Mutating a minibinder against flagellar protein FlgN

The target is flagellar protein FlgN from Eubacteriales.

Target sequence: MDDMENLLRFFTELRQELDHLTRLQQQKIEAVRAHDLEVLNGCMKQEQAVSLALRGLEQKREKLLEALGLSGVPLLELDRHCPPKYRGEVAQATDKVRKQYALLRSAQEAARTVVEKDLRAVNQELERRGLRSESDDSYQTPSSSPLRGMGADFRA

Starting binder and first template: MSKKTLAEYARYLKSLIMFFALFDELLDELFGDDDKKKSKKKEEDVEKQIQNILEFIEFFLKN

Backbone model:
């Protein structure tokens, strides 16, 4: 089997995993906004599965580059170091991965922003309640603060 | 799905922040600077920490 064909297949598999991870970020955002912790946890379990797949791909990359005499060459710069007849295909493959990685980073930042915003709002509310003992969190005087009770299901 | 207290939700969100950061380290090792990327022990530590966070979250959701 041709080592260059294996390298191109590696890039395809890598792009596919990055695409899956990108879609998981959007699903996590929707789950956080819906306060659906079970769906969110499921998304993160899928992310861990993707992380294991990416580790396997990194090991494949190391072996492929060693076989090609390109050990230590950065993944997204491989086209510069390939034989001339493969540079076009490898450049196209690295470009697709670079684009997908940029989409992933953007999606991750969006998901992080949603979680951090919720955490800030929740911490702000907890700080308000922290001026009262934890026992006050159980509604000592409903008529004075009825809309802030625990029955609000994490509503902001 | 069961309702969660505000404090429990805050702890869950904090775990998510840690999870994002650990996953970022994994991706940076895959694509990042060669100087940062060379430690296989570091990669295994990140993956183990991700698993530990997920196990903690599952335990927490049961309670």
């Amino acid at each position: 089997m041709d080592d260059m064909e294996n390298l191109l297949r590696f890039f395809t598999e890598l792009r596919q995993e990055l695409d899956h991870l990108t879609r998981l970020q959007q699903q996590k955002i929707e789950a956080v906004r819906a306060h659906d912790l079970e769906v969110l946890n499921g998304c993160m379990k899928q992310e861990q599965a993707v992380s294991l797949a990416l580790r396997g791909l990194e090991q494949k990359r190391e072996k492929l580059l060693e076989a090609l005499g390109l050990s230590g060459v950065p993944l997204l710069e491989l086209d510069r170091h390939c034989p001339p007849k493969y540079r076009g295909e490898v450049a196209q493959a690295t470009d697709k991965v670079r684009k997908q990685y940029a989409l992933l980073r953007s999606a991750q930042e969006a998901a992080r922003t949603v979680v951090e915003k919720d955490l800030r709002a929740v911490n702000q509310e907890l700080e308000r309640r922290g001026l009262r003992s934890e026992s006050d969190d159980s509604y000592q005087t409903p008529s004075s603060s009825p809309l802030r009770g625990m029955g609000a299901d994490f509503r902001a | 799905m069961s309702k969660k207290t505000l404090a429990e939700y805050a702890r869950y969100l904090k775990s998510l922040i840690m999870f994002f950061a650990l996953f970022d380290e994994l991706l940076d090792e895959l694509f990042g600077d060669d100087d940062k990327k060379k430690s296989k022990k570091k990669e295994e530590d990140v993956e183990k920490q991700i698993q530990n966070i997920l196990e903690f979250i599952e335990f927490f959701l049961k309670n």

All structures and effects on binding here are computed predictions, not laboratory measurements.

Variant 1. The helix 1 mutations p.Leu13Ala and p.Phe31Tyr are predicted to destabilize the complex. Alanine keeps target Leu119 but no longer reaches Val115 or Asp118. Tyrosine gains target Leu54 while losing Leu18, Leu76 and Val97, and the binder shifts. Either the shorter side chain or a hydroxyl in an oily pocket could be responsible. Neither mutation is kept.

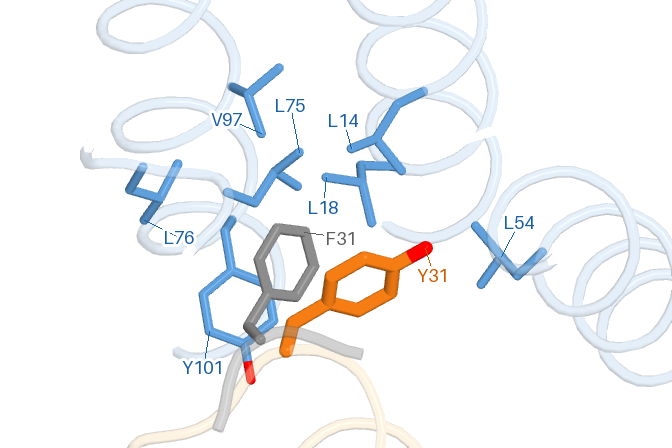
The p.Phe31Tyr site, with the old side chain gray, the new one orange, and target residues including Leu18, Leu76 and Tyr101 blue. These views use one predicted model apiece and draw its polar contacts as dashes; the text counts only contacts that most of the models share.

Variant 2. With p.Phe20Gln and p.Asp28Ala in helix 1, computed binding holds level. Glutamine trades the ring's packing against target Lys28, Ala111 and Val115 for packing and a backbone hydrogen bond at Gln108, which may compensate. Binder Asp28 and Asp24 lose their salt bridges to target Arg105 and Arg112, respectively. The template stands.

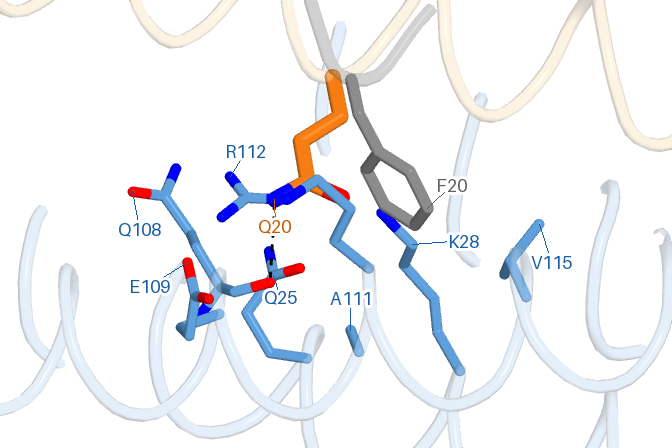
Mutation p.Phe20Gln beside target Gln108, Arg112 and Val115.

Variant 3. Combining p.Lys37Tyr in the loop with p.Glu44Tyr and p.Ile50Asn in helix 2 leaves predicted stability about the same. The old side chains at most graze the target, and the new ones make no lasting contact, which probably explains the indifference. None is retained.

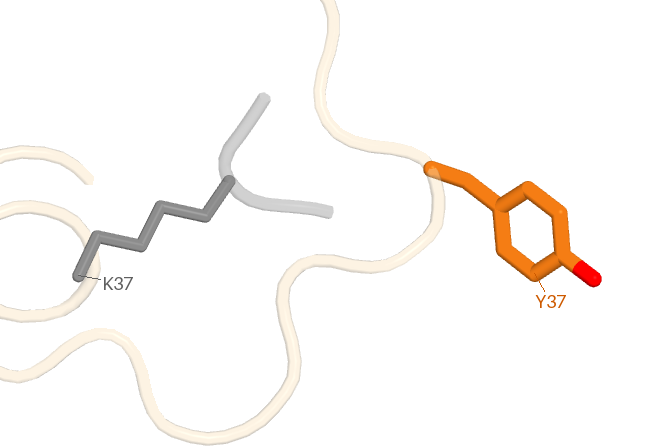
Mutation p.Lys37Tyr, with the old binder laid onto the new pose and no target residue near enough to draw.

Variant 4. In helix 1, p.Thr5Phe and p.Asp24Ser make little difference to computed binding. The phenylalanine finds no steady partner. Serine replaces the salt bridge to target Arg112 with a hydrogen bond to Arg105, while binder Glu44 pairs with target Arg55. These polar contacts seem exchangeable, and the template is unchanged.

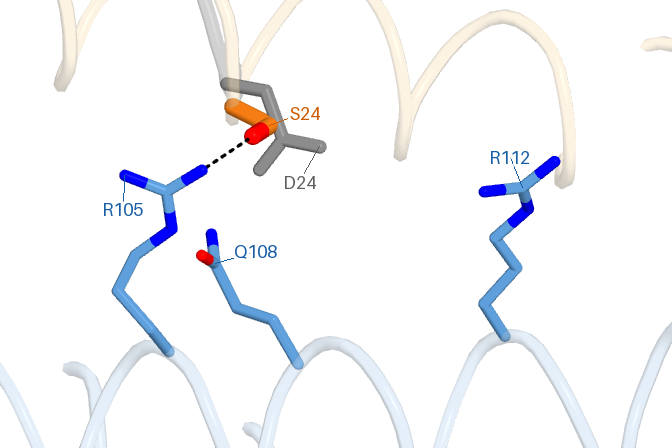
Mutation p.Asp24Ser with target Arg105, Gln108 and Arg112.

Variant 5. Mutations p.Leu16Met in helix 1 and p.Glu44Tyr and p.Ile50Phe in helix 2 are predicted to be neutral together. Methionine, nonpolar like leucine, meets the same target residues: Leu40, Met44 and Val115. The tyrosine stays unengaged, and the phenylalanine reaches target Gln48 and Ser51 without evident benefit. All are set aside.

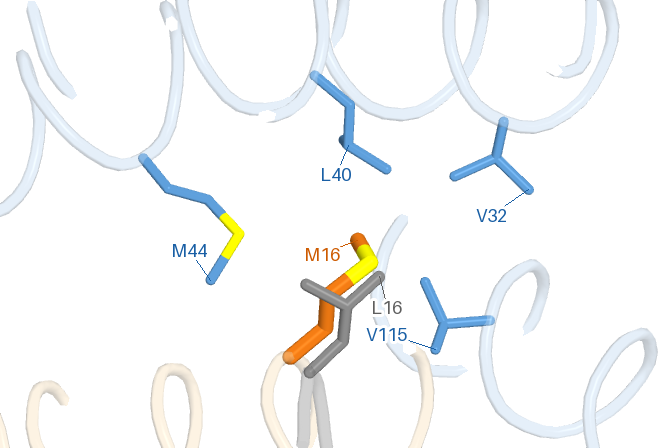
Mutation p.Leu16Met among target Leu40, Met44 and Val115.

Variant 6. After p.Ile17Leu in helix 1 and p.Leu61Glu in helix 2, computed binding barely moves. Leucine, like its isomer, rests against target Val115 and Glu116. Glutamate gives up target Leu37 for a salt bridge to Lys45, plausibly an even trade. The template stays.

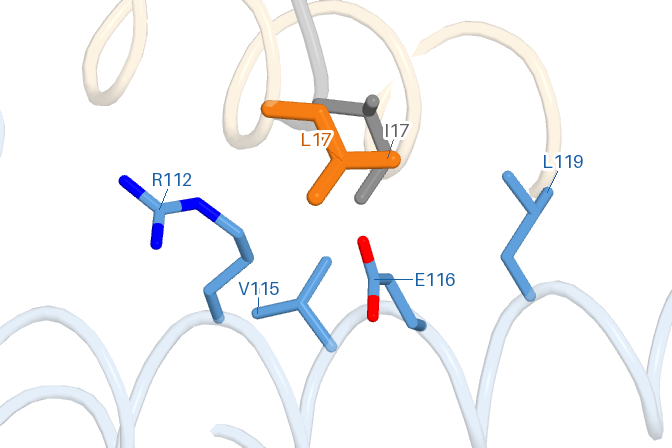
Mutation p.Ile17Leu next to target Val115 and Glu116.

Variant 7. The helix 1 mutations p.Leu16Phe and p.Leu30Ile are predicted to stabilize the complex. Phenylalanine keeps target Leu40 and Met44, leaves Val115, and adds Lys28, Cys43 and Glu47. Isoleucine retains target Leu54 and Glu58 and adds Leu14. Fuller nonpolar packing at either site may outweigh the contacts that binder helix 2 loses. Both mutations enter the template.

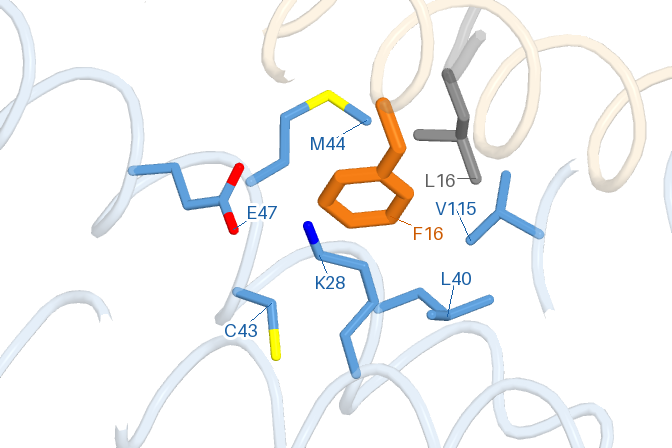
Mutation p.Leu16Phe amid target Lys28, Leu40, Cys43, Met44 and Glu47.

Variant 8. With p.Leu13Glu in helix 1 and p.Asp34Glu in the loop, computed binding goes down sharply. No reliable bound structure emerges. In the template, binder Asp34 has no steady partner, whereas Leu13 lies against target Val115, Asp118 and Leu119. A carboxylate beside nonpolar residues and another acid is the likelier cause. The pair is dropped.

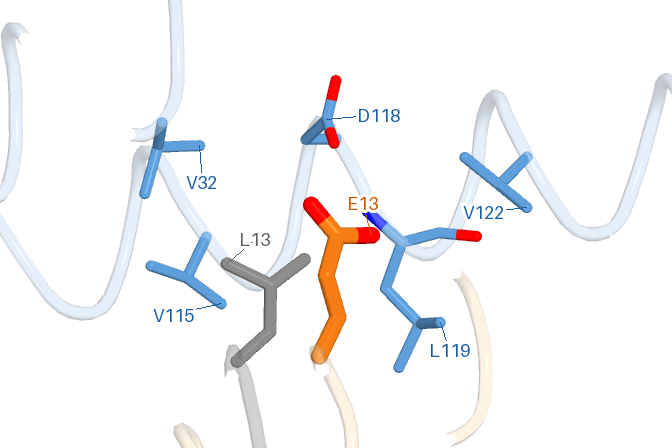
Mutation p.Leu13Glu with target Val115, Asp118 and Leu119.

Variant 9. Together, p.Tyr9Val and p.Leu13Arg in helix 1 and p.Leu61Val in helix 2 are predicted to destabilize the complex severely. The binder cannot be placed with confidence. Valine could not reproduce binder Tyr9's hydrogen bonds to target His35, Asp118 and the Val32 backbone, and arginine brings charge to a largely nonpolar site. Shortening binder Leu61 may also cost packing around target Met44. None is kept.

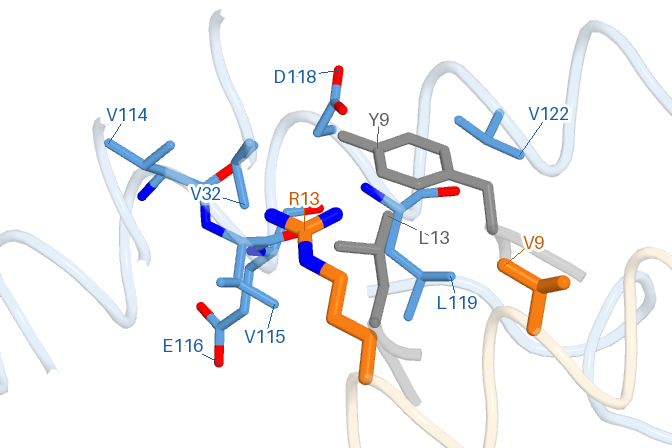
Mutations p.Tyr9Val and p.Leu13Arg laid onto the template's pose, near target Val32, Asp118 and Leu119.

Variant 10. For p.Tyr12Leu and p.Glu29Asn in helix 1 plus p.Glu43Lys in helix 2, predicted stability is essentially unchanged. Leucine loses target Leu40 and the hydrogen bond to Asn41, but still covers Leu37, Asn41 and Met44. Asparagine turns a like-charge encounter with target Glu58 into a hydrogen bond, perhaps offsetting that loss. Lysine finds no partner, and the template remains.

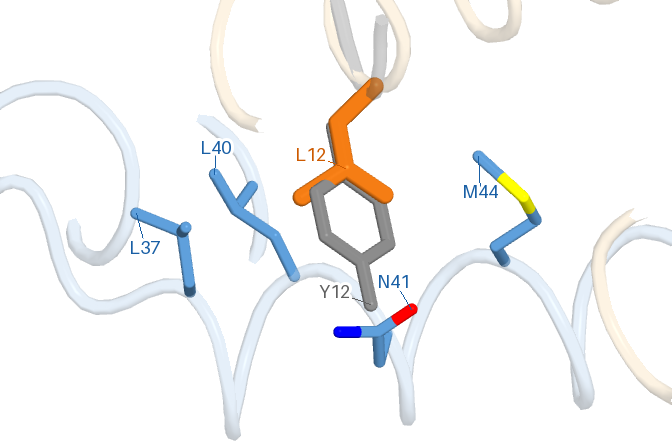
Mutation p.Tyr12Leu facing target Leu37, Leu40, Asn41 and Met44.

Variant 11. Introducing p.Lys14Gln and p.Phe31Ile into helix 1 leaves computed binding about where it was. Glutamine loses target Met150 and only brushes Leu119. Isoleucine holds target Leu18, Leu76 and Tyr101 but releases Leu14, Leu75 and Val97, suggesting that partial nonpolar filling of this pocket suffices. Neither is adopted.

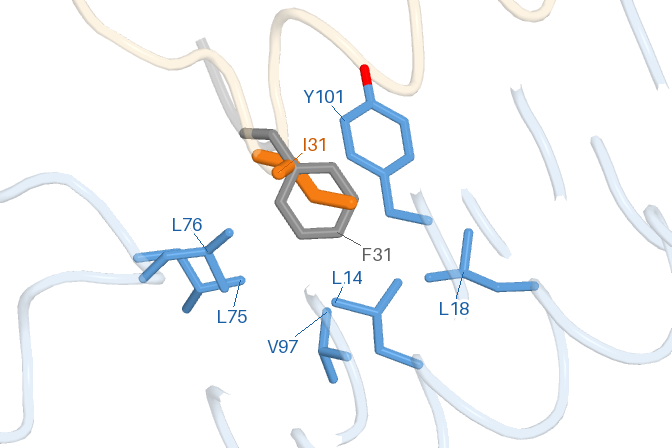
Mutation p.Phe31Ile beside target Leu18, Leu76 and Tyr101.

Variant 12. With p.Leu13Phe in helix 1 and p.Ile57Asn in helix 2, computed binding goes down steeply. The ring meets the same target residues as leucine, but the binder shifts, and its Tyr9 loses target His35 and the hydrogen bond to the Val32 backbone. Excess bulk may be responsible, although asparagine also forfeits packing against target Gln48. Both are discarded.

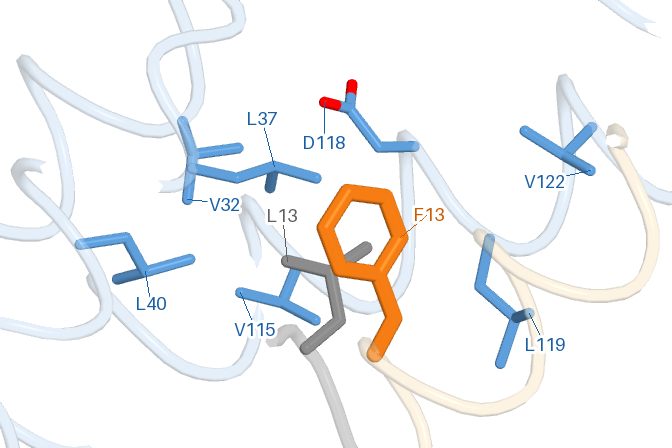
Mutation p.Leu13Phe among target Val32, Val115, Asp118 and Leu119.

Variant 13. The set p.Phe31Leu in helix 1 with p.Leu54Tyr and p.Leu61Met in helix 2 has little predicted effect. Leucine retains only target Leu76 and Tyr101, tyrosine leaves target Arg55, and methionine keeps target Met44 and Lys45. These sites appear to tolerate thinner packing. The template carries on unaltered.

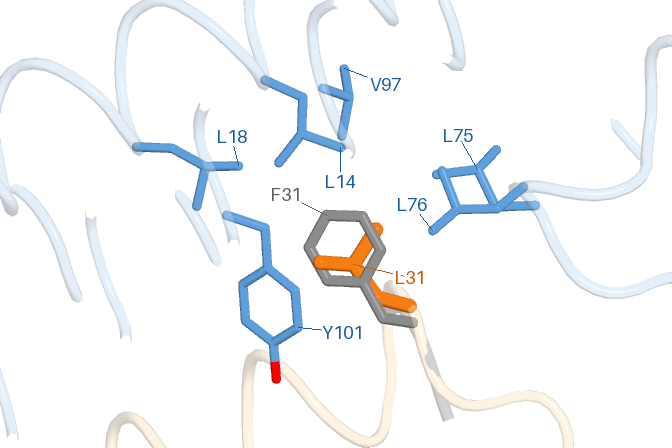
Mutation p.Phe31Leu near target Leu76, Val97 and Tyr101.

Variant 14. Pairing p.Phe16Lys in helix 1 with p.Leu54Asn in helix 2 is predicted to destabilize the complex greatly. There is no dependable pose to inspect. Lysine would put a charge where the ring covers target Leu40, Cys43 and Met44, probably at a high cost in lost hydration. Asparagine may also give up leucine's contact with target Arg55. Neither goes forward.

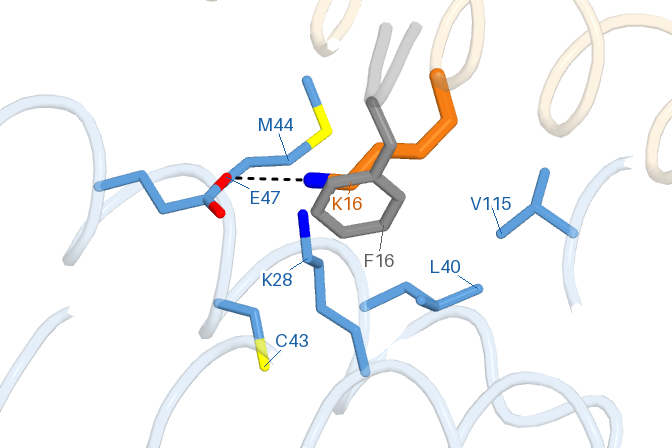
Mutation p.Phe16Lys with target Leu40, Cys43 and Met44.

Variant 15. When helix 1 carries p.Phe16Arg and p.Leu22Asn, computed binding goes far down. The bound arrangement is again uncertain. Nearby target Glu47 apparently cannot make a positive charge acceptable in the ring's place, although replacing binder Leu22, which rests on target Ser51, may contribute. The template is retained.

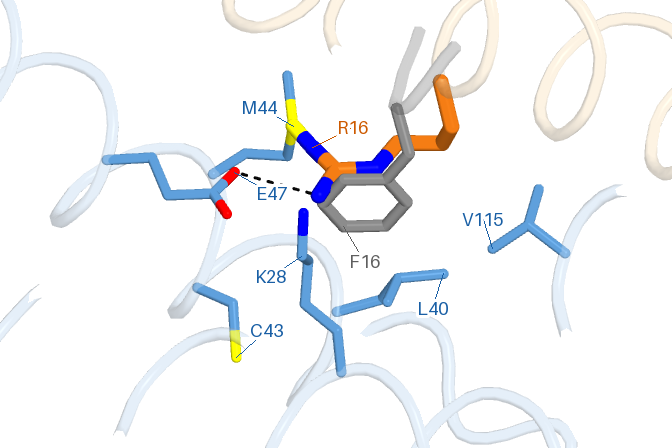
Mutation p.Phe16Arg with target Lys28, Met44 and Glu47.

Variant 16. The helix 1 mutations p.Lys3Phe, p.Thr5Glu and p.Ser15Val are predicted to stabilize the complex. Phenylalanine settles against target Leu126 and Arg129, which lysine only skims. Valine offers target Met44 a more nonpolar neighbour than serine, while glutamate has no steady contact. Better hydrophobic coverage is a plausible reason, but the contributions are not separated. All three join the template.

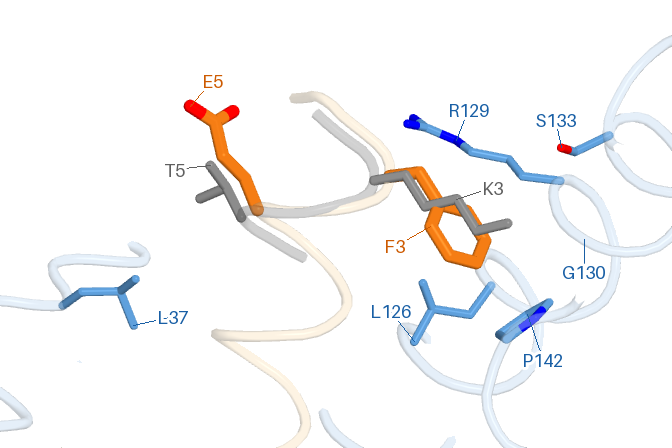
Mutations p.Lys3Phe and p.Thr5Glu with target Leu37, Leu126 and Arg129.

Variant 17. With p.Leu13Gln, p.Phe19Tyr and p.Leu26Phe in helix 1, computed binding goes down. Glutamine keeps target Val115 and Leu119 but loses Asp118. Tyrosine adds hydrogen bonds to the target backbone at Met44 and Gln48, and phenylalanine preserves contact with target Ser51 and Arg55. A polar amide in leucine's place may explain the decline, as may packing lost by binder Leu22, Ile50 and Leu54. The set is dropped.

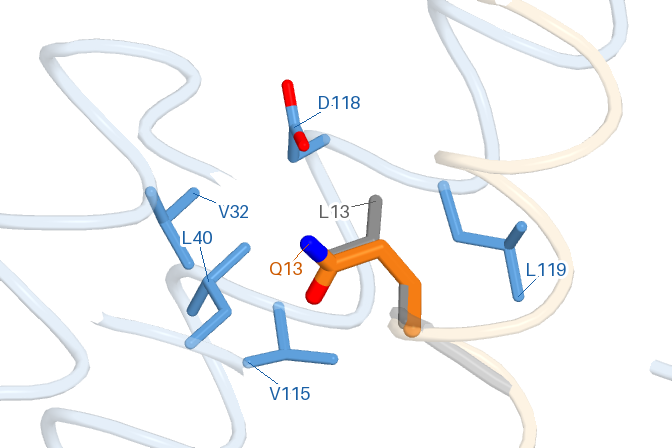
Mutation p.Leu13Gln beside target Val115, Asp118 and Leu119.

Variant 18. In helix 1, p.Leu13Ala with p.Asp24Leu is predicted to destabilize the complex strongly. No trustworthy pose results. Alanine probably leaves a gap beside target Val115 and Asp118, and leucine cannot form aspartate's salt bridge to target Arg112. Variants 2 and 4 tolerate losing that bridge, which points toward the alanine without isolating it. Neither is retained.

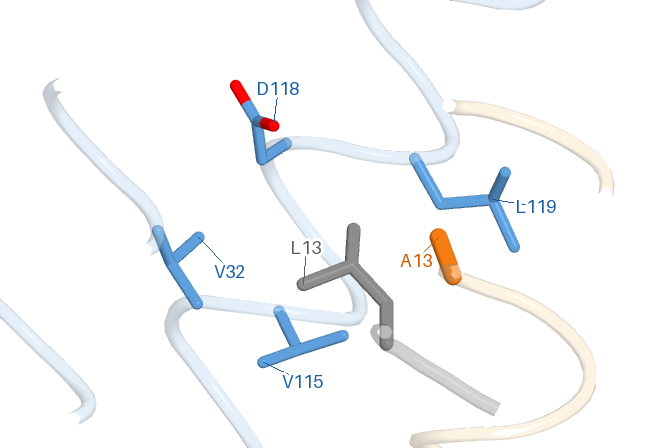
Mutation p.Leu13Ala with target Val32, Val115, Asp118 and Leu119.

Variant 19. Mutations p.Phe3Gln, p.Glu29Asp and p.Phe31Trp in helix 1 leave computed binding roughly level. Glutamine keeps target Arg129 but loses Leu126, and aspartate stays against target Glu58. Tryptophan loses target Leu14 and Leu18 but forms a backbone-to-backbone hydrogen bond with Leu75. Binder Leu27 picks up target Leu18 and Leu54, possibly compensating. The template does not change.

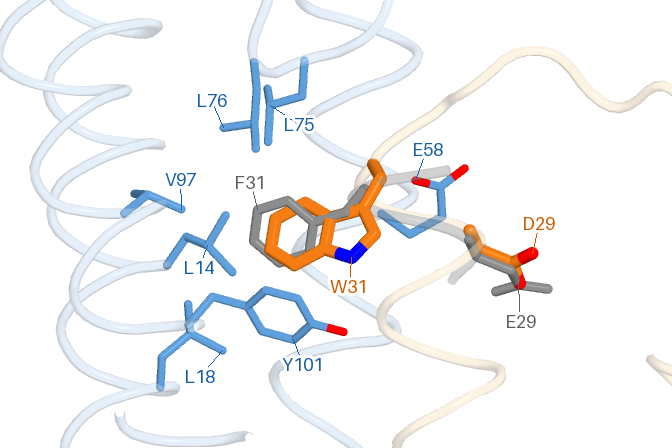
Mutations p.Phe31Trp and p.Glu29Asp with target Glu58, Leu75, Leu76 and Tyr101.

The best design overall is variant 16, which carries p.Lys3Phe, p.Thr5Glu, p.Ser15Val, p.Leu16Phe and p.Leu30Ile. Its predicted binding is far better than that of the starting binder, and its interface is modelled with confidence.

Final sequence: MSFKELAEYARYLKVFIMFFALFDELLDEIFGDDDKKKSKKKEEDVEKQIQNILEFIEFFLKN

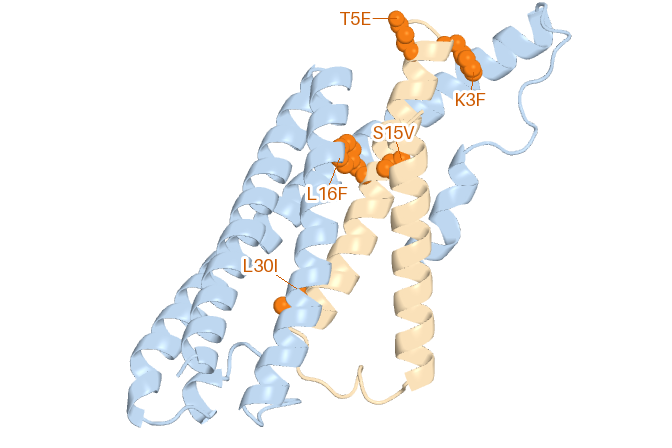
The whole final complex, with the target pale blue, the binder pale orange, and side chains that differ from the start as orange spheres.

Against FlgN, the predictions favor a long, mostly nonpolar face on binder helix 1, with positions 13 and 16 apparently the most demanding, though neither is mutated alone. Position 13 favors leucine against target Val115, Asp118 and Leu119: every variant with a smaller, aromatic, polar or charged replacement lowers computed binding. Position 16 favors a sizeable hydrophobic side chain against target Leu40 and Met44, with phenylalanine in the best design and leucine or methionine workable. Binder Tyr9 supplies both packing and hydrogen bonds and seems worth preserving.

Binder Phe3, Val15 and Ile30 accompany predicted gains, although a variant with glutamine at position 3 holds level. Position 31 accepts phenylalanine, isoleucine, leucine or tryptophan against target Leu76 and Tyr101. Peripheral salt bridges and much of the binder's second helix appear more forgiving. The changes to avoid, by these predictions, are any of the tested departures from leucine at position 13 and a positive charge at position 16.